# Mutating a helical minibinder against FabG

A glutamate stood out on this surface of FabG, the bacterial 3-oxoacyl-[acyl-carrier-protein] reductase. The starting design, a three-helix minibinder of 82 residues, held it by both side chain and backbone, amid a site otherwise rich in nonpolar residues.

Target sequence: MNNAAMATGVGGKTMMEYDIELWDKVMQVNVRGTWLVSQAAVPLLAQTPHAKIVNVASDTALWGAPKLMAYVASKGAIISMTRSMARELGPQGICVNAIAPGLTRVEATEYVPAERHQLYEQGRALAGAQHPDDVTGSVLYLLSPLADFVTGQLIPVNGGFVFN

Starting binder sequence: RKEVLKRVAEVLIEIVEENMTGKYFDSDDEKKIRKKILDALEDIIEDAENGEDNDETFEKIVRQLTTTLLQISNNVILALMQ

The predicted pose of the binder on its target:
């Protein structure tokens, strides 16, 4: 089945194949990038009531995608940062949450092996491919007044591939 | 609301330009995706500066930004696969 194929041969780098430069790049884009964006946004957000931050993690951090350890670690860090930010920024009226998207059809994922696409598409409770519009609704909800009492939380948006 | 989204896009451009370069991001596919990411961020800034101040414009910019952030995340995965 696709789980066995993914476990045995899908692209990526095992933990033994990383070098420090690649590892650092992943952390710089994902982890430091999340911090820097938030740092720039908070002074502006603090001027409005019920401000919202939505961070982008990944469901790979929930199920432990093999051969993506640096990415998985970076997205796990974003989950943890979301909780810390929620406690620090809550007194200012800022809610901080994260989404954990599944494999989503965008230009950058066209080069992901078909077997990985099939693993996600066959493993979801909701059949089919995931598109950006499948994720946008959860983002808009978390940015809306309907989420005024939701902070520090992670919402997987992956058609039921993995549960939180 | 539009000012925050503009600022977010500006910072993301800086992050992409500083960090998504070099040998792990140097293939033709990585360069193509990076260009699409940067173009989308510039469009977001333009829409934030020039667009109407209404919910439809906000939702459009959020959709654009969400897609762009997914592209950024997956461009990192592509680098790991090479």
């Amino acid at each position: 089945m696709n789980n066995a194929a993914m476990a045995t041969g899908v692209g990526g780098k095992t933990m033994m194949e990383y070098d420090i430069e690649l590892w650092d790049k992943v952390m710089q884009v994902n982890v430091r990038g999340t911090w820097l964006v938030s740092q720039a946004a908070v002074p502006l957000l603090a001027q409005t009531p019920h401000a919202k931050i939505v961070n982008v993690a990944s469901d790979t951090a929930l199920w432990g995608a093999p051969k993506l350890m640096a990415y998985v670690a970076s997205k796990g860090a974003i989950i943890s940062m979301t909780r810390s930010m929620a406690r620090e920024l809550g007194p200012q009226g800022i809610c901080v949450n994260a989404i954990a998207p599944g494999l989503t059809r965008v230009e950058a994922t066209e080069y992901v092996p078909a077997e990985r696409h099939q693993l996600y598409e066959q493993g979801r409770a909701l059949a089919g491919a995931q598109h950006p519009d499948d994720v946008t609704g959860s983002v808009l909800y978390l940015l809306s007044p309907l989420a005024d009492f939701v902070t520090g939380q992670l919402i997987p948006v992956n058609g039921g591939f993995v549960f939180n | 609301r539009k000012e925050v989204l503009k600022r977010v896009a500006e910072v993301l451009i800086e992050i992409v330009e500083e960090n998504m370069t070099g040998k792990y991001f140097d293939s033709d596919d990585e360069k193509k995706i990076r260009k699409k990411i940067l173009d989308a961020l510039e469009d977001i800034i333009e829409d934030a500066e020039n667009g109407e101040d209404n919910d439809e414009t906000f939702e459009k910019i959020v959709r654009q930004l969400t897609t762009t952030l997914l592209q950024i995340s997956n461009n990192v995965i592509l680098a790991l696969m090479q």

All structures and outcomes described here were predicted by computation, and none was measured in an experiment.

That glutamate, target Glu107, met binder Lys32 and Lys36 from helix 2 and Gln71 from helix 3. The binder's first helix lay along target Val37 and Leu44, while its third ran from target Leu140 to Leu22. Each design was made from the running best, initially the starting sequence, and compared with it.

## Ile15→Trp + Leu78→Met + Leu80→Trp + Met81→Leu

The design Ile15→Trp + Leu78→Met + Leu80→Trp + Met81→Leu was predicted to bind worse. Binder Ile15 had rested against target Gly33, and Leu80 among target Tyr18, Leu22, Val26 and Leu68. Tryptophan may have been too bulky for these places, but the variant could not be positioned reliably, so its contacts were unknown.

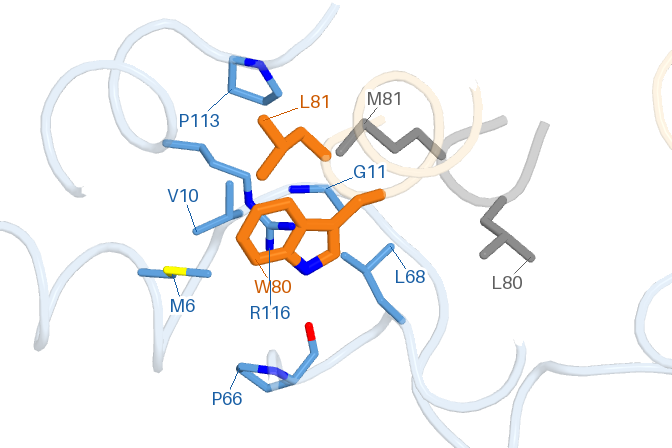
Leu80→Trp + Met81→Leu is laid onto the earlier pose near target Leu68 and Pro113, with old side chains gray, new ones orange and target residues blue. These views use one predicted model apiece and draw its polar contacts as dashes; a bond that most other predictions lack is treated as absent in the text.

## Lys32→Arg

Lys32→Arg left predicted binding about the same. On helix 2, arginine preserved the salt bridge to target Glu107 and added a hydrogen bond to target Tyr111. Neighboring binder Ile33 lost its packing against both, which may have offset the gain.

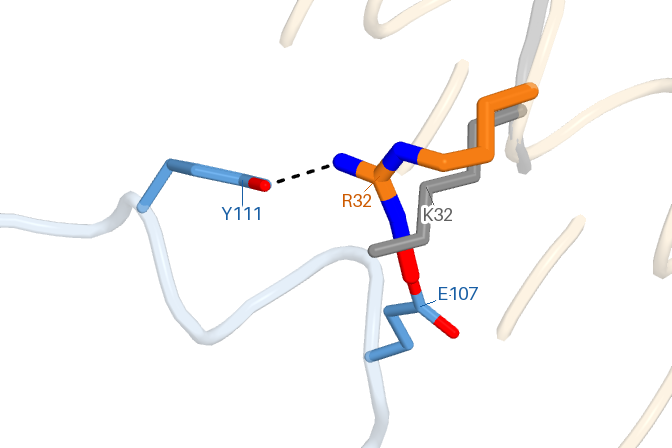
Lys32→Arg is shown beside target Glu107 and Tyr111.

## Thr21→Glu + Asn74→Tyr + Leu78→Ile

With Thr21→Glu + Asn74→Tyr + Leu78→Ile, predicted binding hardly moved. On helix 3, the new tyrosine reached target Leu103 and Val106 and hydrogen-bonded to the backbone of Gly102 and Thr104, while the isoleucine added target Ala108. However, binder Gln71 lost its bond to the target's Glu107 backbone. Loop position 21 still only grazed target Lys25. New contacts can come at the cost of old ones.

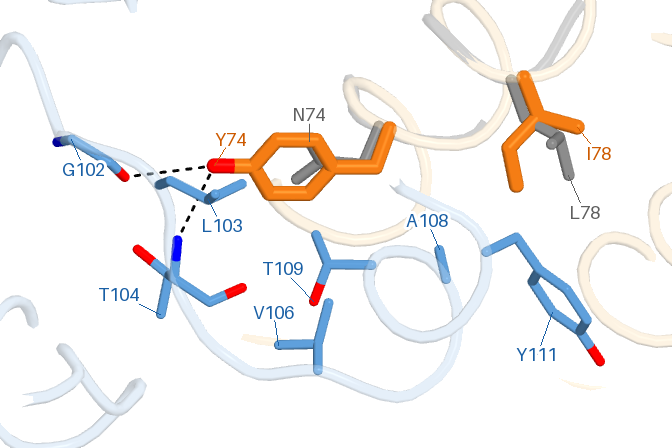
Asn74→Tyr + Leu78→Ile is shown with target Gly102, Thr104, Ala108 and Tyr111.

## Arg63→Met

Arg63→Met was predicted to bind about as well as the running best. Methionine stayed against target Thr136 but gave up the salt bridge from helix 3 to target Asp133. That bridge probably contributed little, as is common when water competes for the charges.

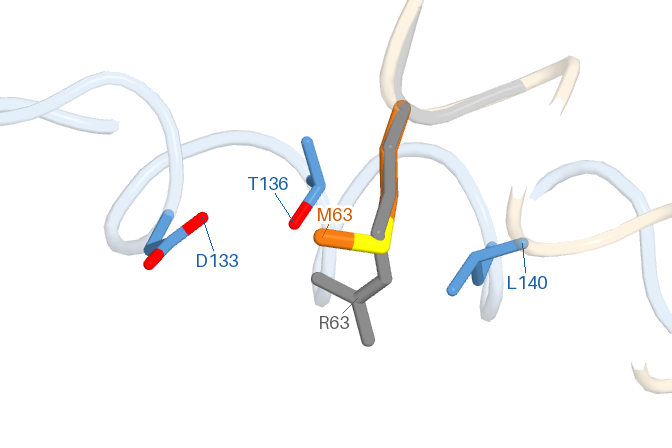
Arg63→Met appears with target Asp133, Thr136 and Leu140.

## Tyr24→His + Lys36→Ser + Thr68→Ile + Leu69→Gln

No real change in predicted binding followed Tyr24→His + Lys36→Ser + Thr68→Ile + Leu69→Gln. In the binder's loop, histidine retained tyrosine's hydrogen bond to target Asp19. Serine replaced a salt bridge to target Glu107 with a hydrogen bond, glutamine still lay against target Val56, and binder position 68 had no lasting contact either way. The new residues largely took over the old roles.

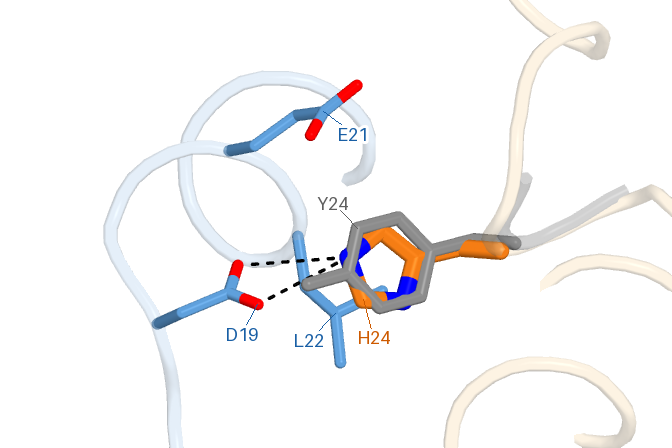
Tyr24→His is drawn with target Asp19, Glu21 and Leu22.

## Arg63→Ser

Arg63→Ser made little difference to predicted binding. The short serine lost the bridge to target Asp133 and scarcely reached Thr136, and binder Lys32 lost its bridge to target Glu107. Together with the methionine result, this suggested that position 63 needed neither charge nor length.

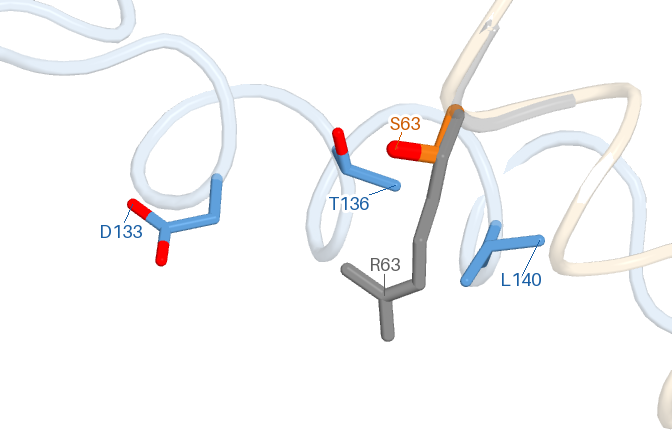
Arg63→Ser is shown near target Asp133, Thr136 and Leu140.

## Asp29→Ile + Ala40→Gly

Predicted binding held level with Asp29→Ile + Ala40→Gly. On helix 2, isoleucine still leaned on target Tyr111 but could not form aspartate's hydrogen bond to it, so that bond seemed dispensable. Binder position 40 had no stable contact before or after. The starting design remained the running best.

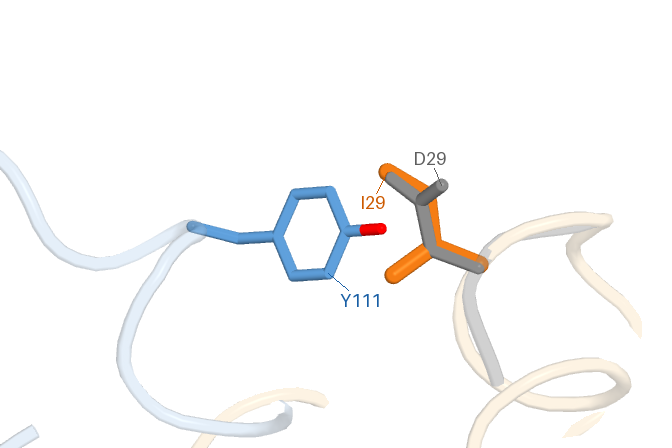
Asp29→Ile is drawn beside target Tyr111.

## Asp29→Pro + Thr66→Val + Ser73→Asp + Asn75→Leu

The combination Asp29→Pro + Thr66→Val + Ser73→Asp + Asn75→Leu was predicted to bind better and became the running best. On helix 3, Ser73 had hydrogen-bonded to target Lys75. Aspartate made this a salt bridge, and also met target Tyr71 through packing and a hydrogen bond. Valine, shaped like threonine but nonpolar, kept target Val135 and added Val139.

Proline stayed against target Tyr111, and leucine, like the asparagine before it, only brushed target Ala108. The charge pairing and the nonpolar match were both plausible causes, but neither was tested alone.

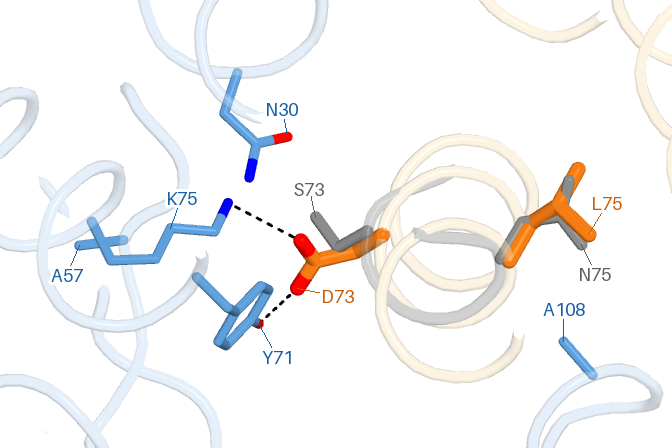
Ser73→Asp + Asn75→Leu is shown with target Tyr71, Lys75 and Ala108.

## Leu70→Tyr + Leu78→Phe

Leu70→Tyr + Leu78→Phe was predicted to bind worse. Tyrosine kept leucine's contacts with target Pro101, Thr104 and Pro132 and reached Val135, but nearby binder Val66, Thr67 and Gln71 each lost an interaction. Phenylalanine left target Tyr111 for Met6. The larger rings may have disturbed the seating of helix 3.

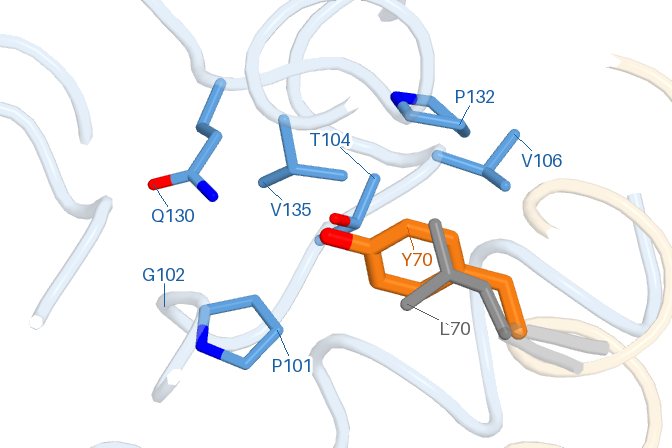
Leu70→Tyr appears among target Pro101, Thr104, Pro132 and Val135.

## Arg7→Val + Glu18→Asp + Arg63→Pro + Leu80→Arg

Worse binding was predicted for Arg7→Val + Glu18→Asp + Arg63→Pro + Leu80→Arg. Binder Arg80 gained a hydrogen bond to the target's Lys67 backbone but lost leucine's packing with target Tyr18, Val26 and Tyr71. A charge probably suited this largely nonpolar patch poorly. Proline still touched target Thr136, although it could have strained helix 3. On helix 1, valine kept target Ala40 and Leu44, while aspartate lost a faint contact with target Lys25. The blame could not be assigned to one mutation.

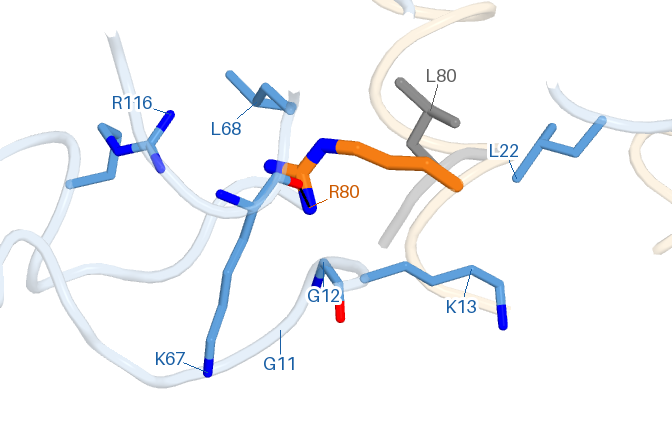
Leu80→Arg is shown with target Leu22, Lys67 and Leu68.

## Tyr24→His + Lys32→Arg + Ala79→Val

With Tyr24→His + Lys32→Arg + Ala79→Val, the design was predicted to bind better, and all three mutations were carried forward. Histidine kept the hydrogen bond to target Asp19, and arginine again added a bond to target Tyr111 alongside the Glu107 salt bridge. Valine lightly touched target Lys13 as well as Leu22, which alanine had already grazed. The first two mutations had appeared in neutral designs, so the gain may have come from valine, the combination or the changed background.

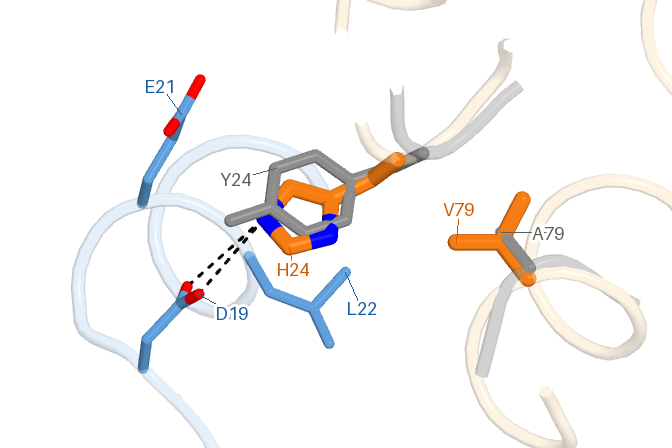
Tyr24→His + Ala79→Val is drawn with target Asp19, Glu21 and Leu22.

## Arg7→Val + Gln82→Val

The pair Arg7→Val + Gln82→Val was predicted to bind worse. Binder Val7 still met target Ala40 and Leu44, but binder Glu3 came away from Leu44. At the binder's C-terminus, position 82 lost its backbone hydrogen bond to target Lys13, and Met81 lost target Gly12. Loosening at either end could have been responsible.

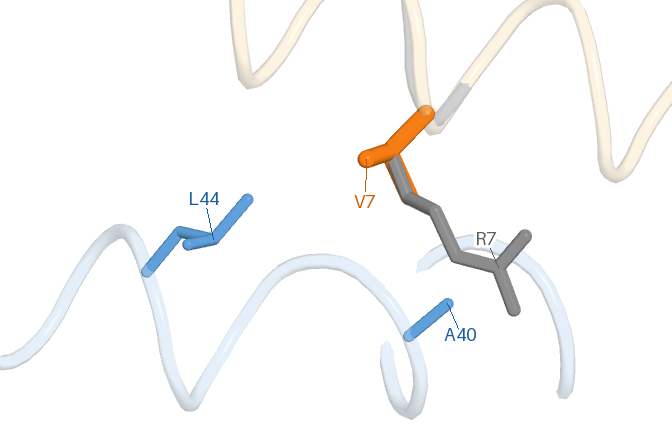
Arg7→Val is shown beside target Ala40 and Leu44.

## Leu69→Gln + Asn74→Gly

Better binding was predicted for Leu69→Gln + Asn74→Gly, which became the running best. Glutamine settled against target Val56, which leucine had by then only brushed. Glycine gave up most of asparagine's contact with target Ala108 and Thr109, while binder Asn19 gained target Gln28 and binder Val76 gained target Tyr71. Removing a side chain may have let the binder settle differently, although tyrosine had been tolerated there, so simple crowding was an unlikely explanation. Neither mutation was tried alone.

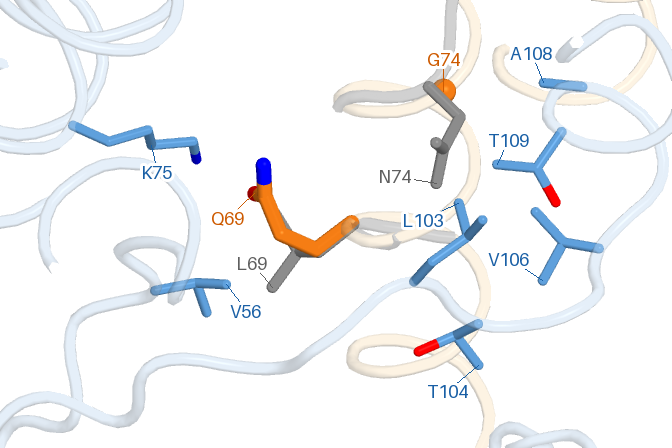
Leu69→Gln + Asn74→Gly appears with target Val56, Ala108 and Thr109.

## Gln71→Glu

Gln71→Glu left predicted binding essentially unchanged. This helix 3 position kept its hydrogen bonds to the target backbone at Glu107 and Ala108, consistent with both side chains being good acceptors. The new negative charge lay close to that of Glu107, without an evident net penalty. Glutamine was retained.

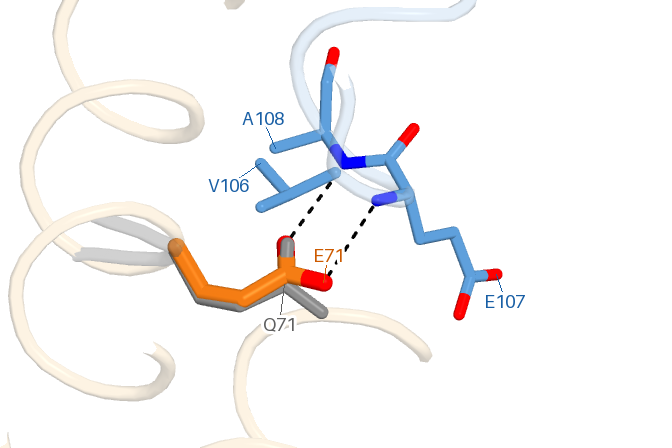
Gln71→Glu is drawn with target Val106, Glu107 and Ala108.

## Arg7→Met + Ile15→Val

Arg7→Met + Ile15→Val was predicted to bind worse. Both helix 1 positions kept their target partners, Ala40 and Leu44 for the first and Val29 and Gly33 for the second, so the contacts did not explain the loss. Every design that replaced binder Arg7 or Ile15 had fared worse, though always with other mutations present.

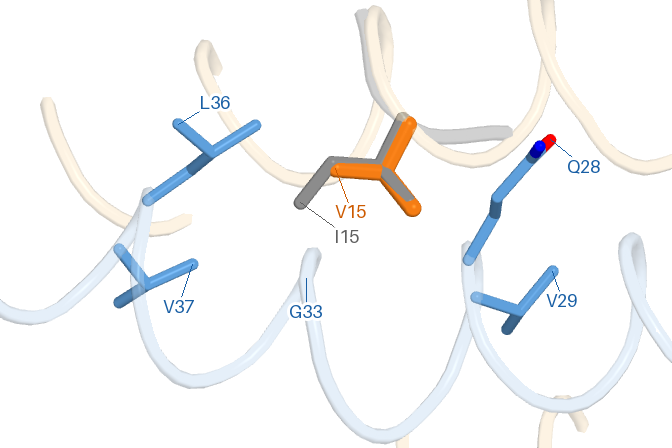
Ile15→Val is shown near target Val29, Gly33 and Val37.

## Arg1→Gln

Arg1→Gln was predicted to bind far better and became the running best. Neither side chain at the binder's N-terminus made a lasting contact with the target. The gain belonged to this lone mutation, but the contacts offered no reason for it.

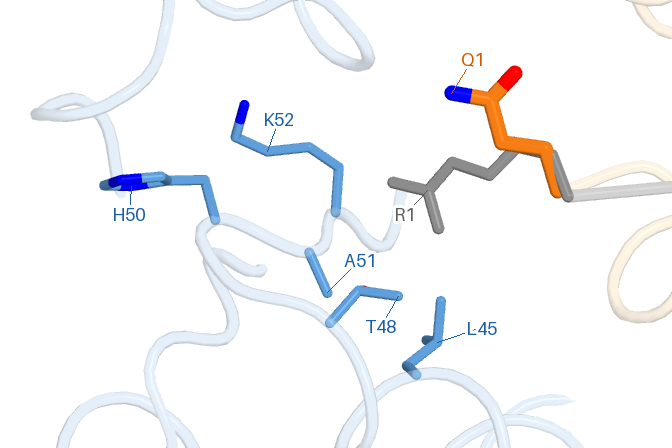
Arg1→Gln is shown with target Leu45, His50 and Lys52.

## The overall best design

The best design carried Arg1→Gln + Tyr24→His + Asp29→Pro + Lys32→Arg + Thr66→Val + Leu69→Gln + Ser73→Asp + Asn74→Gly + Asn75→Leu + Ala79→Val. It was predicted to bind far better than the starting design, and its interface was modelled with confidence.

Final binder sequence: QKEVLKRVAEVLIEIVEENMTGKHFDSDPEKRIRKKILDALEDIIEDAENGEDNDETFEKIVRQLVTTQLQIDGLVILVLMQ

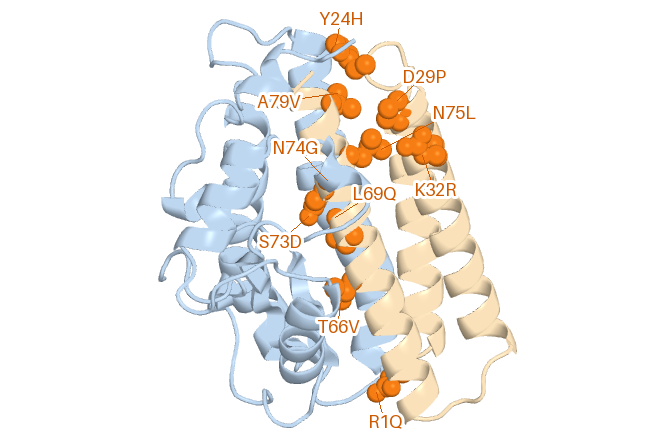
The whole final complex is shown with the target pale blue, the binder pale orange and the side chains that differ from the start as orange spheres.

## What this target wants from a binder

The predictions favored a broad nonpolar interface of medium-sized side chains. On helix 1, binder Val4, Val8, Val11, Leu12 and Ile15 covered the target from Val29 to Leu45. On helix 3, binder Val66 met target Val135 and Val139, Leu70 met target Pro101 and Pro132, Leu78 met target Tyr111, and Leu80 filled the patch around target Leu22 and Val26.

The favored designs also matched the site's polar groups. They placed an aspartate at binder position 73 opposite target Lys75, positive residues at 32 and 36 beside target Glu107, an acceptor at 71 for the nearby target backbone, and a hydrogen-bonding ring at 24 for target Asp19. Glutamine at 69 and glycine at 74 were favored as a pair, and glutamine was strongly preferred to arginine at position 1. Position 63 tolerated the loss of its salt bridge.

The predictions disfavored designs with large aromatic rings at binder positions 15, 70, 78 or 80, arginine at 80, proline at 63, valine at 15 or 82, or a replacement for Arg7. Each of these warnings came from combined mutations, so it applies less certainly to any one mutation alone.